Tuning a nanobody against a putative MmcQ/YjbR family DNA-binding protein

The target, a putative DNA-binding protein of the MmcQ/YjbR family from Bacteroidota, or possibly one domain of it: MNIEDIREYCLSKKGTTEELPFGPDTLVFKVGGKVYLLVGLNQIDELSFNVKCDPDAALELRADFPGTVTPGYHMNKKHWNTVYCNRELSDQRLQELIDHSYALVFASLPKKVAASI

The starting nanobody: EVQLVESGGGLVQPGGSLRLSCAASGFTFDVFAMAWYRQAPGKGRELVAGIFVTGGTKYADSVKGRFTISRDNAKNTLYLQMNSLRPEDTAVYYCAALTSLYFRADGVKHWGQGTLVTVSS

The two are predicted to dock like this:
């Protein structure tokens, strides 16, 4: 997956916004005003994204794919992973990790916010 | 109110087929991974099959090649096609909506009420 693939996949998800809240180098995807994916635009030759993950699953993924899944960079390391594209994981597996983050963040939204999406 | 309502259970002879359905309402169905669990008398609940939003599937070894999980996001419905049924498939089958990557039961957000499948001569 390249940056355009990540953008298209995230924007296909209901209620997703694409934003630059931290300046021009970090693209942020939110649902219901909460971040579910961050991607750095200045390291496209080693493209990675940051996603929320269930803590136990995060530890298992890091153990199973130590060259591809690492503790979240600049994020809460308990709940976030950094995931490198074009290494050990297929595009379908990368999409499943994006979906997982989206679902976790969506499930955390107030009922009123979730209903509006 | 969140509801998962299973149907399609019943009595069937060994070698027979059943198709289970789970109608979902009260939540955004296409956000969650979905799964079927089953519980035989005196046993814990076990994963039968799971399906991600993207369509990727996972099956228990005991049902591979015999059962097929599917979902219809337009109808908010989860399905389980059960072929070549055996007496050991006798259980209450539960629909589940979850956020777990590994389909662990402790990651289930919503459970259905269950539908009984009995495989007997």
């Amino acid at each position: 997956m390249n940056i355009e693939d990540i953008r298209e996949y995230c924007l296909s998800k209901k209620g997703t916004t694409e934003e630059l809240p931290f300046g021009p180098d970090t693209l942020v995807f939110k649902v219901g005003g909460k971040v579910y994916l961050l991607v750095g635009l200045n390291q496209i030759d080693e493209l990675s994204f940051n996603v929320k993950c269930d803590p136990d699953a995060a530890l298992e993924l890091r153990a199973d794919f130590p060259g591809t899944v690492t503790p979240g960079y600049h994020m809460n390391k308990k709940h976030w992973n950094t995931v490198y594209c074009n290494r050990e994981l297929s595009d379908q597996r990368l999409q499943e990790l994006i979906d997982h983050s989206y679902a976790l963040v969506f499930a955390s939204l107030p009922k009123k916010v979730a209903a509006s999406i | 109110e969140v509801q998962l309502v299973e149907s399609g259970g019943g009595l069937v002879q060994p070698g027979g087929s059943l198709r289970l359905s789970c109608a979902a309402s009260g939540f955004t169905f296409d956000v969650f991974a979905m799964a079927w669990y089953r519980q035989a008398p005196g046993k814990g609940r076990e994963l039968v099959a799971g399906i991600f939003v993207t369509g990727g599937t996972k099956y228990a070894d005991s049902v591979k090649g015999r059962f097929t999980i599917s979902r219809d996001n337009a109808k908010n419905t989860l399905y389980l096609q059960m072929n070549s049924l055996r007496p050991e498939d006798t259980a209450v089958y539960y629909c589940a909506a979850l956020t777990s990557l590994y389909f662990r039961a402790d990651g289930v957000k919503h459970w259905g009420q269950g539908t009984l499948v009995t495989v007997s001569s």

The site is mostly helical. One stretch of the target, from Q92 to A107, mixes polar side chains with nonpolar ones such as L97, A103 and F106. Another presents A57 among the acidic D54, D56 and E60, and a loop adds K13 and K14. Numbering is sequential along each chain and follows no antibody scheme. Nothing here is measured: all structures and effects on binding are computed. Each variant is made from the best design so far, called the reference, and compared with it.

Variant 1. What does Y102H do in the binder's CDR3? Prediction: computed binding goes down. The tyrosine rests against target A57 and E60, and the smaller, more polar histidine may cover that patch less well. The variant cannot be placed reliably on the target, so its contacts are unknown. The starting design remains the reference.

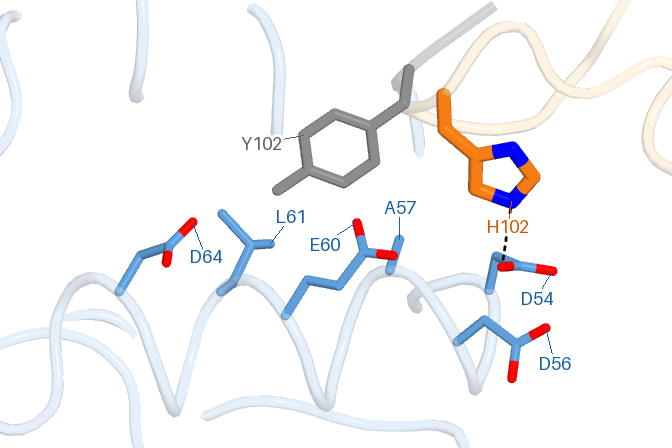
Y102H near target A57, E60 and L61, with the old side chain gray, the new one orange and target residues blue, as in all close-ups. Here and below, any dashes link polar atoms that lie close in one sampled model; the text counts only contacts that most of the models share.

Variant 2. How does T28S in CDR1 fare? Prediction: it is expected to stabilize the complex. Threonine lies against target F106; serine keeps that contact and adds a hydrogen bond to target K14. Losing the methyl group may free the hydroxyl to turn toward the lysine. This variant becomes the reference.

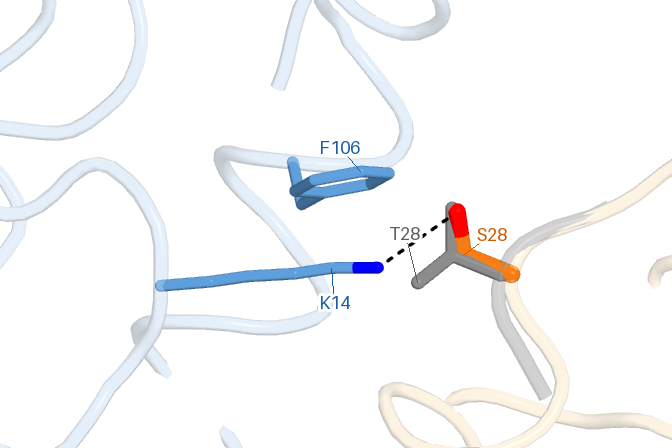
T28S beside target K14 and F106.

Variant 3. What if the same position takes a negative charge, with S28E? Prediction: computed binding falls. Glutamate still meets target F106 and replaces the hydrogen bond to target K14 with a salt bridge, but binder D30 loses its own bridge to that lysine. The two acids probably compete for one partner. S28 stays.

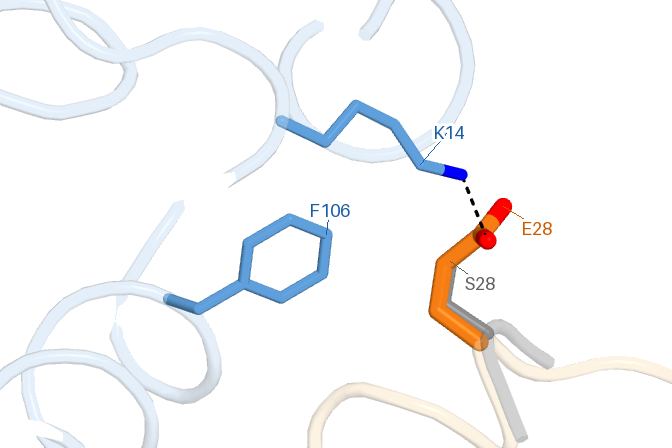
S28E with target K14 and F106.

Variant 4. Does swapping one positive side chain for another, R104K in CDR3, matter? Prediction: computed binding is about unchanged. Arginine forms a salt bridge with target E60 in the starting design, yet only grazes target D56 and E60 in the reference. Lysine makes no lasting contact, and there may be little to lose. The reference keeps R104.

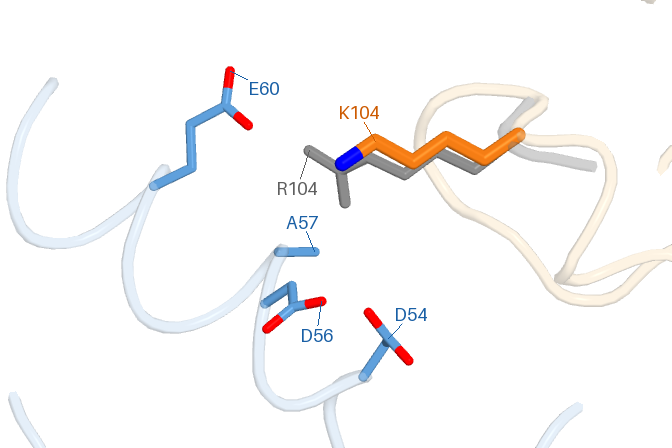
R104K near target D56 and E60.

Variant 5. What comes of K58D/Y102L, in CDR2 and CDR3? Prediction: the pair is expected to destabilize the complex greatly. Binder K58 has no steady partner on the target, whereas Y102 covers target A57 and E60. Losing the ring is the likelier cause, but the variant has no reliable modelled position and the two effects cannot be separated. Neither mutation is kept.

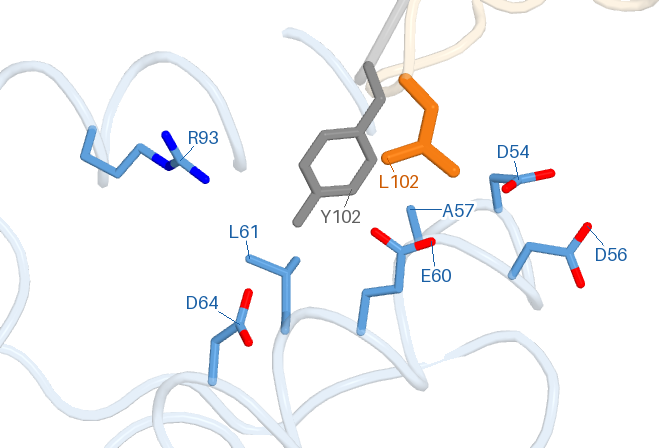
Y102L near target A57, E60 and L61.

Variant 6. How do Y102H/R104I behave together in CDR3? Prediction: computed binding drops sharply. The pair replaces the tyrosine on target A57 and E60 and the arginine brushing target D56 and E60, and no dependable arrangement emerges. Since Y102H alone costs less, in a slightly different background, removing a positive charge near these acids may add to the harm. The reference stands.

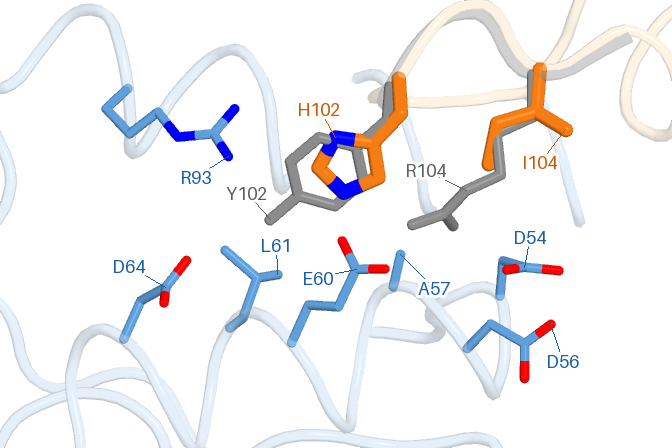
Y102H/R104I near target D56, A57 and E60.

Variant 7. What is the effect of T54N in CDR2? Prediction: computed binding goes up. Threonine only skims target Y9, E96 and D99, while asparagine makes a hydrogen bond to the backbone of target Q92. Its amide reaches farther than a threonine hydroxyl, which plausibly turns loose proximity into a defined contact. N54 joins S28 in the reference.

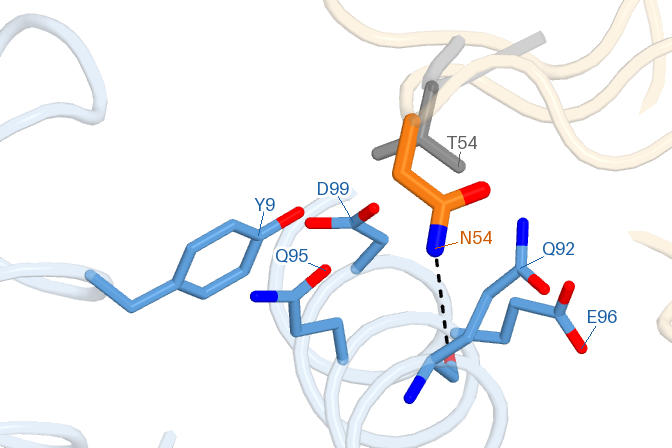
T54N among target Y9, Q92, Q95, E96 and D99.

Variant 8. And V53H, next door? Prediction: it is expected to be severely damaging. Valine lightly touches target D99, and histidine makes only glancing contacts with target Y9, K13 and D99. These contacts do not explain so large a loss, though a bulkier ring might disturb the CDR2 loop. V53 stays.

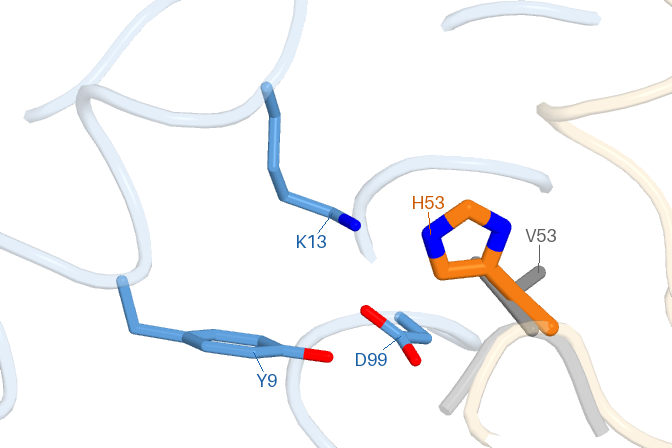
V53H near target Y9, K13 and D99.

Variant 9. What happens with N54D/Y102L, in CDR2 and CDR3? Prediction: computed binding goes far down. The reference has N54 bonded to the target's Q92 backbone and Y102 on target A57 and E60; the variant's contacts are too uncertain to read. Aspartate lacks asparagine's side-chain hydrogen-bond donor and would sit near target E96 and D99, while leucine lacks the ring. Either could contribute, and both are dropped.

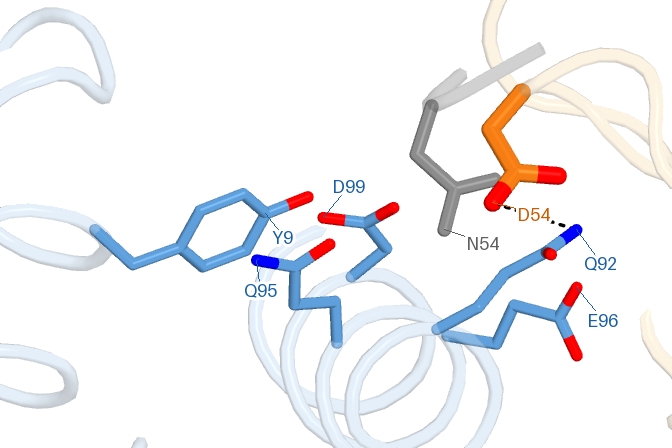
N54D near target Q92, E96 and D99.

Variant 10. How does the complex respond to D106S/G107Q in CDR3? Prediction: the pair is expected to be advantageous. Neither original residue holds a steady contact, nor does the new serine, but glutamine reaches target D54 with a hydrogen bond. That bond may explain the gain, although removing a negative charge from a loop facing an acidic patch could also help. Both mutations enter the reference.

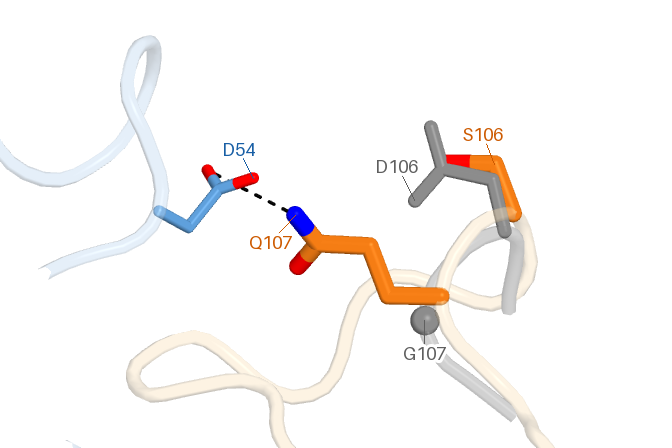
D106S/G107Q with target D54.

Variant 11. What about A105E, in the same loop? Prediction: it is expected to be tolerated, with no clear change. Neither alanine nor glutamate engages the target, so the added charge probably sits in solvent. The reference retains A105.

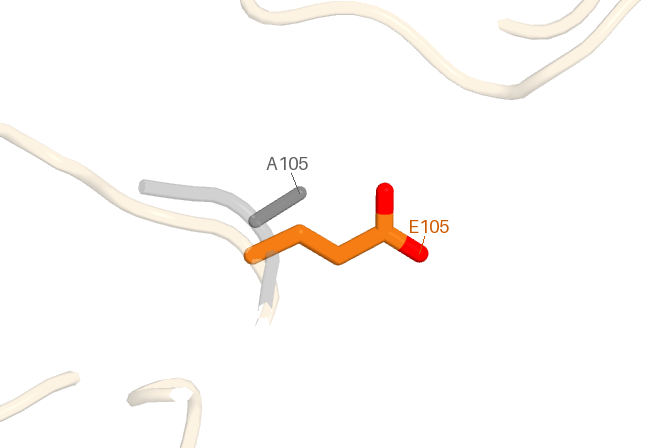
A105E, with no target residue close enough to be drawn.

Variant 12. Where does L101E/Q107Y in CDR3 lead? Prediction: to a large fall in computed binding. Binder L101 nestles against target L97 and H100, and Q107 bonds to target D54. The variant cannot be positioned with confidence. Burying a charge in place of leucine is usually costly, and tyrosine may not reproduce the glutamine's bond, but neither mutation is tested alone. Both are discarded.

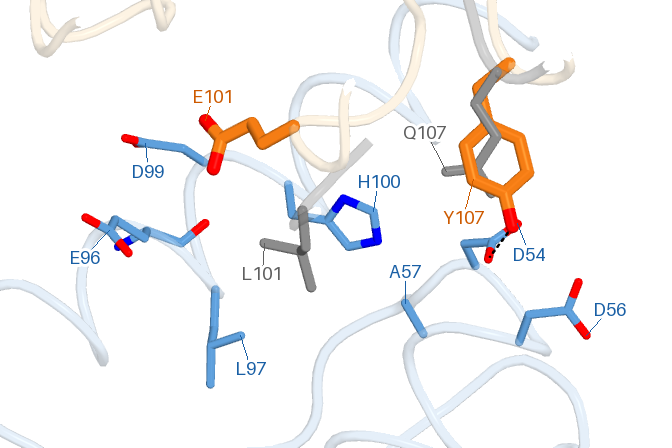
L101E/Q107Y near target D54, L97 and H100.

Variant 13. What does G56P do to CDR2? Prediction: it is expected to destabilize the complex. Glycine just brushes target Q92 and E96, while proline sits more fully against Q92, so the contacts alone do not account for the result. Proline restricts the backbone and may deny the loop a shape that glycine allows. G56 stays.

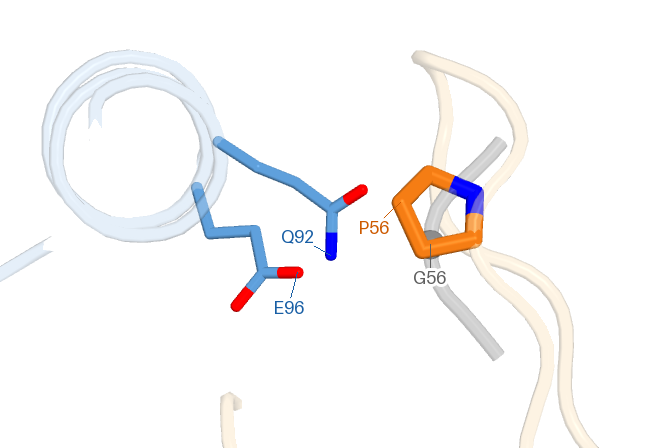
G56P beside target Q92 and E96.

Variant 14. What if S28T restores the starting residue in CDR1? Prediction: computed binding declines. Threonine touches both target K14 and F106, but serine's hydrogen bond to K14 disappears. This agrees with variant 2 and suggests that the bond is worth more than a methyl group's packing. S28 is retained.

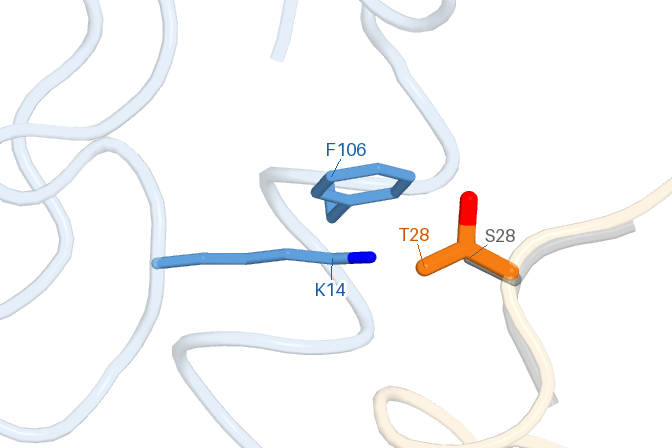
S28T beside target K14 and F106.

Variant 15. How does N54T/K109D, in CDR2 and CDR3, compare? Prediction: it is expected to be highly damaging. In the current reference, N54 hydrogen-bonds to target Q95 as well as the Q92 backbone, whereas threonine makes only faint contacts. Binder K109 grazes target A107, and aspartate loses even that. This pair alone cannot show how the loss divides. The reference is unchanged.

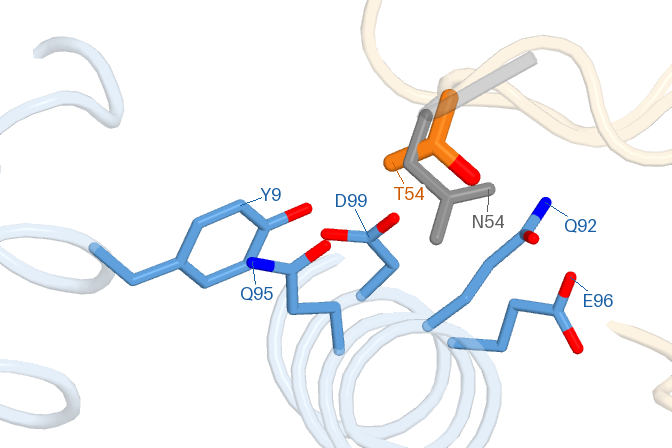
N54T near target Q92, Q95 and E96.

Variant 16. What does N54T do by itself? Prediction: computed binding goes down. Both hydrogen bonds give way to light touches on target Y9, Q92, Q95, E96 and D99, supporting a role for the amide. The loss is smaller than in variant 15, which suggests that K109D adds a cost of its own, one its slight contact does not explain. N54 stays.

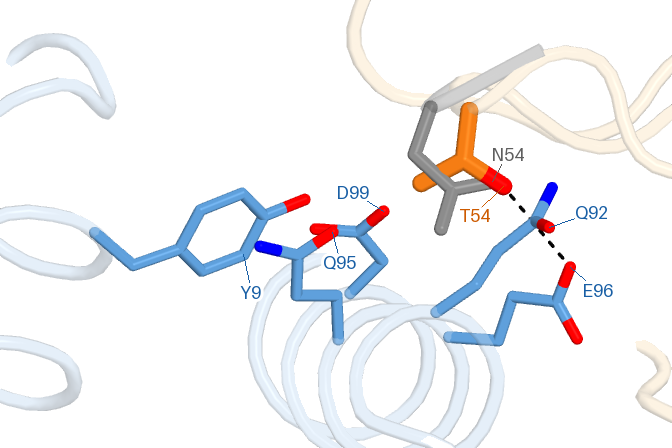
N54T among target Y9, Q92, Q95, E96 and D99.

Variant 17. Does adding a hydroxyl with F52Y in CDR2 change anything? Prediction: computed binding holds roughly level. Both rings lie against target E96, and the hydroxyl finds no new bond, so the shared ring seems to supply the contact. The reference keeps F52.

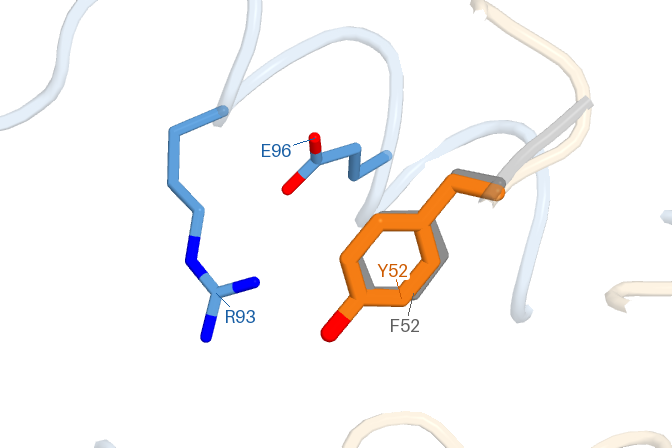
F52Y beside target R93 and E96.

Variant 18. What follows from F32M in CDR1? Prediction: the modelled complex is destabilized. Phenylalanine only lightly meets target A103 and A107, and methionine has no persistent contact. The rigid ring may also support the neighboring loops in a way that a flexible chain cannot. F32 stays.

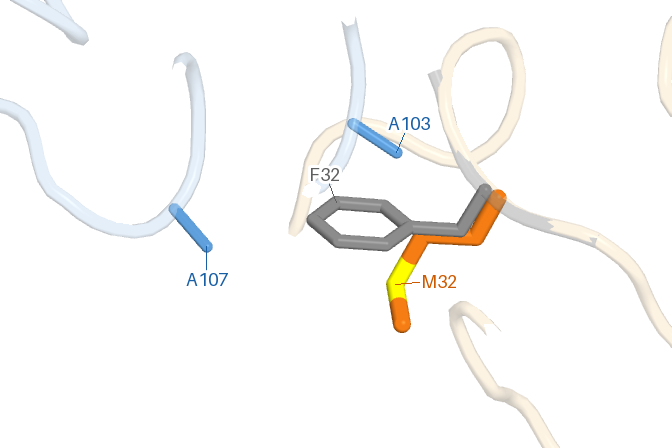
F32M near target A103 and A107.

Variant 19. How does V31I/Y102N, in CDR1 and CDR3, turn out? Prediction: computed binding falls steeply. Valine fits against target A103, F106 and the target's own Y102; the larger isoleucine keeps the aromatic partners but loses A103. At binder position 102, asparagine scarcely reaches target A57 and E60, which tyrosine covers. Both mutations reduce packing, so either may contribute, and neither is kept.

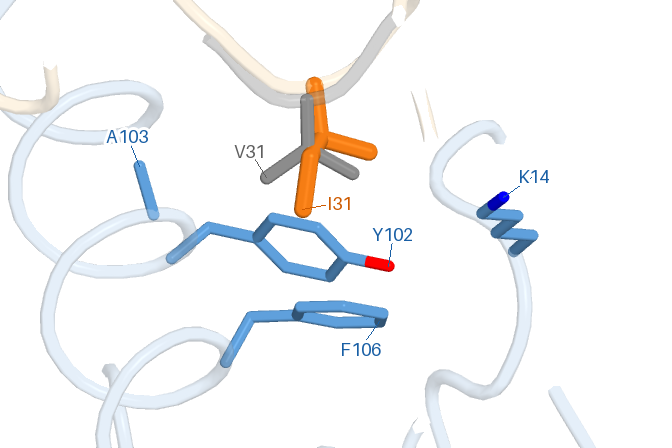
V31I near target Y102, A103 and F106.

The best design overall is variant 10, which carries T28S/T54N/D106S/G107Q. It is predicted to bind far better than the starting nanobody, with moderate confidence in the modelled interface.

Its sequence: EVQLVESGGGLVQPGGSLRLSCAASGFSFDVFAMAWYRQAPGKGRELVAGIFVNGGTKYADSVKGRFTISRDNAKNTLYLQMNSLRPEDTAVYYCAALTSLYFRASQVKHWGQGTLVTVSS

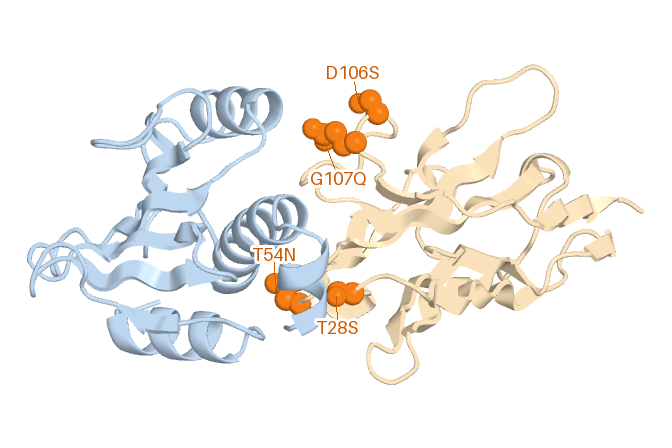
The whole final complex, with the target pale blue, the binder pale orange and side chains that differ from the start as orange spheres.

What does this target want from a binder? The predictions favor nonpolar and aromatic side chains against its helices. Binder V31 meets target Y102, A103 and F106; binder L101 meets L97 and H100; and binder F52 meets E96, where tyrosine serves about equally. Binder T99 lies on target A103 and bonds through its backbone to H100, though it is never varied. Tyrosine appears preferred at binder position 102, over target A57 and E60: every variant replacing it fares worse, although only histidine is tested alone.

Around that packing, the predictions favor polar groups with suitable reach: a small serine at 28 for target K14, an asparagine at 54 for target Q92 and Q95, and a glutamine at 107 for target D54, introduced together with S106. Binder D30 and R104 form salt bridges with target K14 and E60 respectively, though lysine is tolerated at 104, as is glutamate at 105, which contacts nothing on the target.

On the binder, the predictions argue against an acid at 28 beside D30, threonine at 28 or 54, histidine at 53, proline at 56 and methionine at 32. Acids at 54, 58, 101 and 109 also call for caution, but that evidence comes only from paired mutations.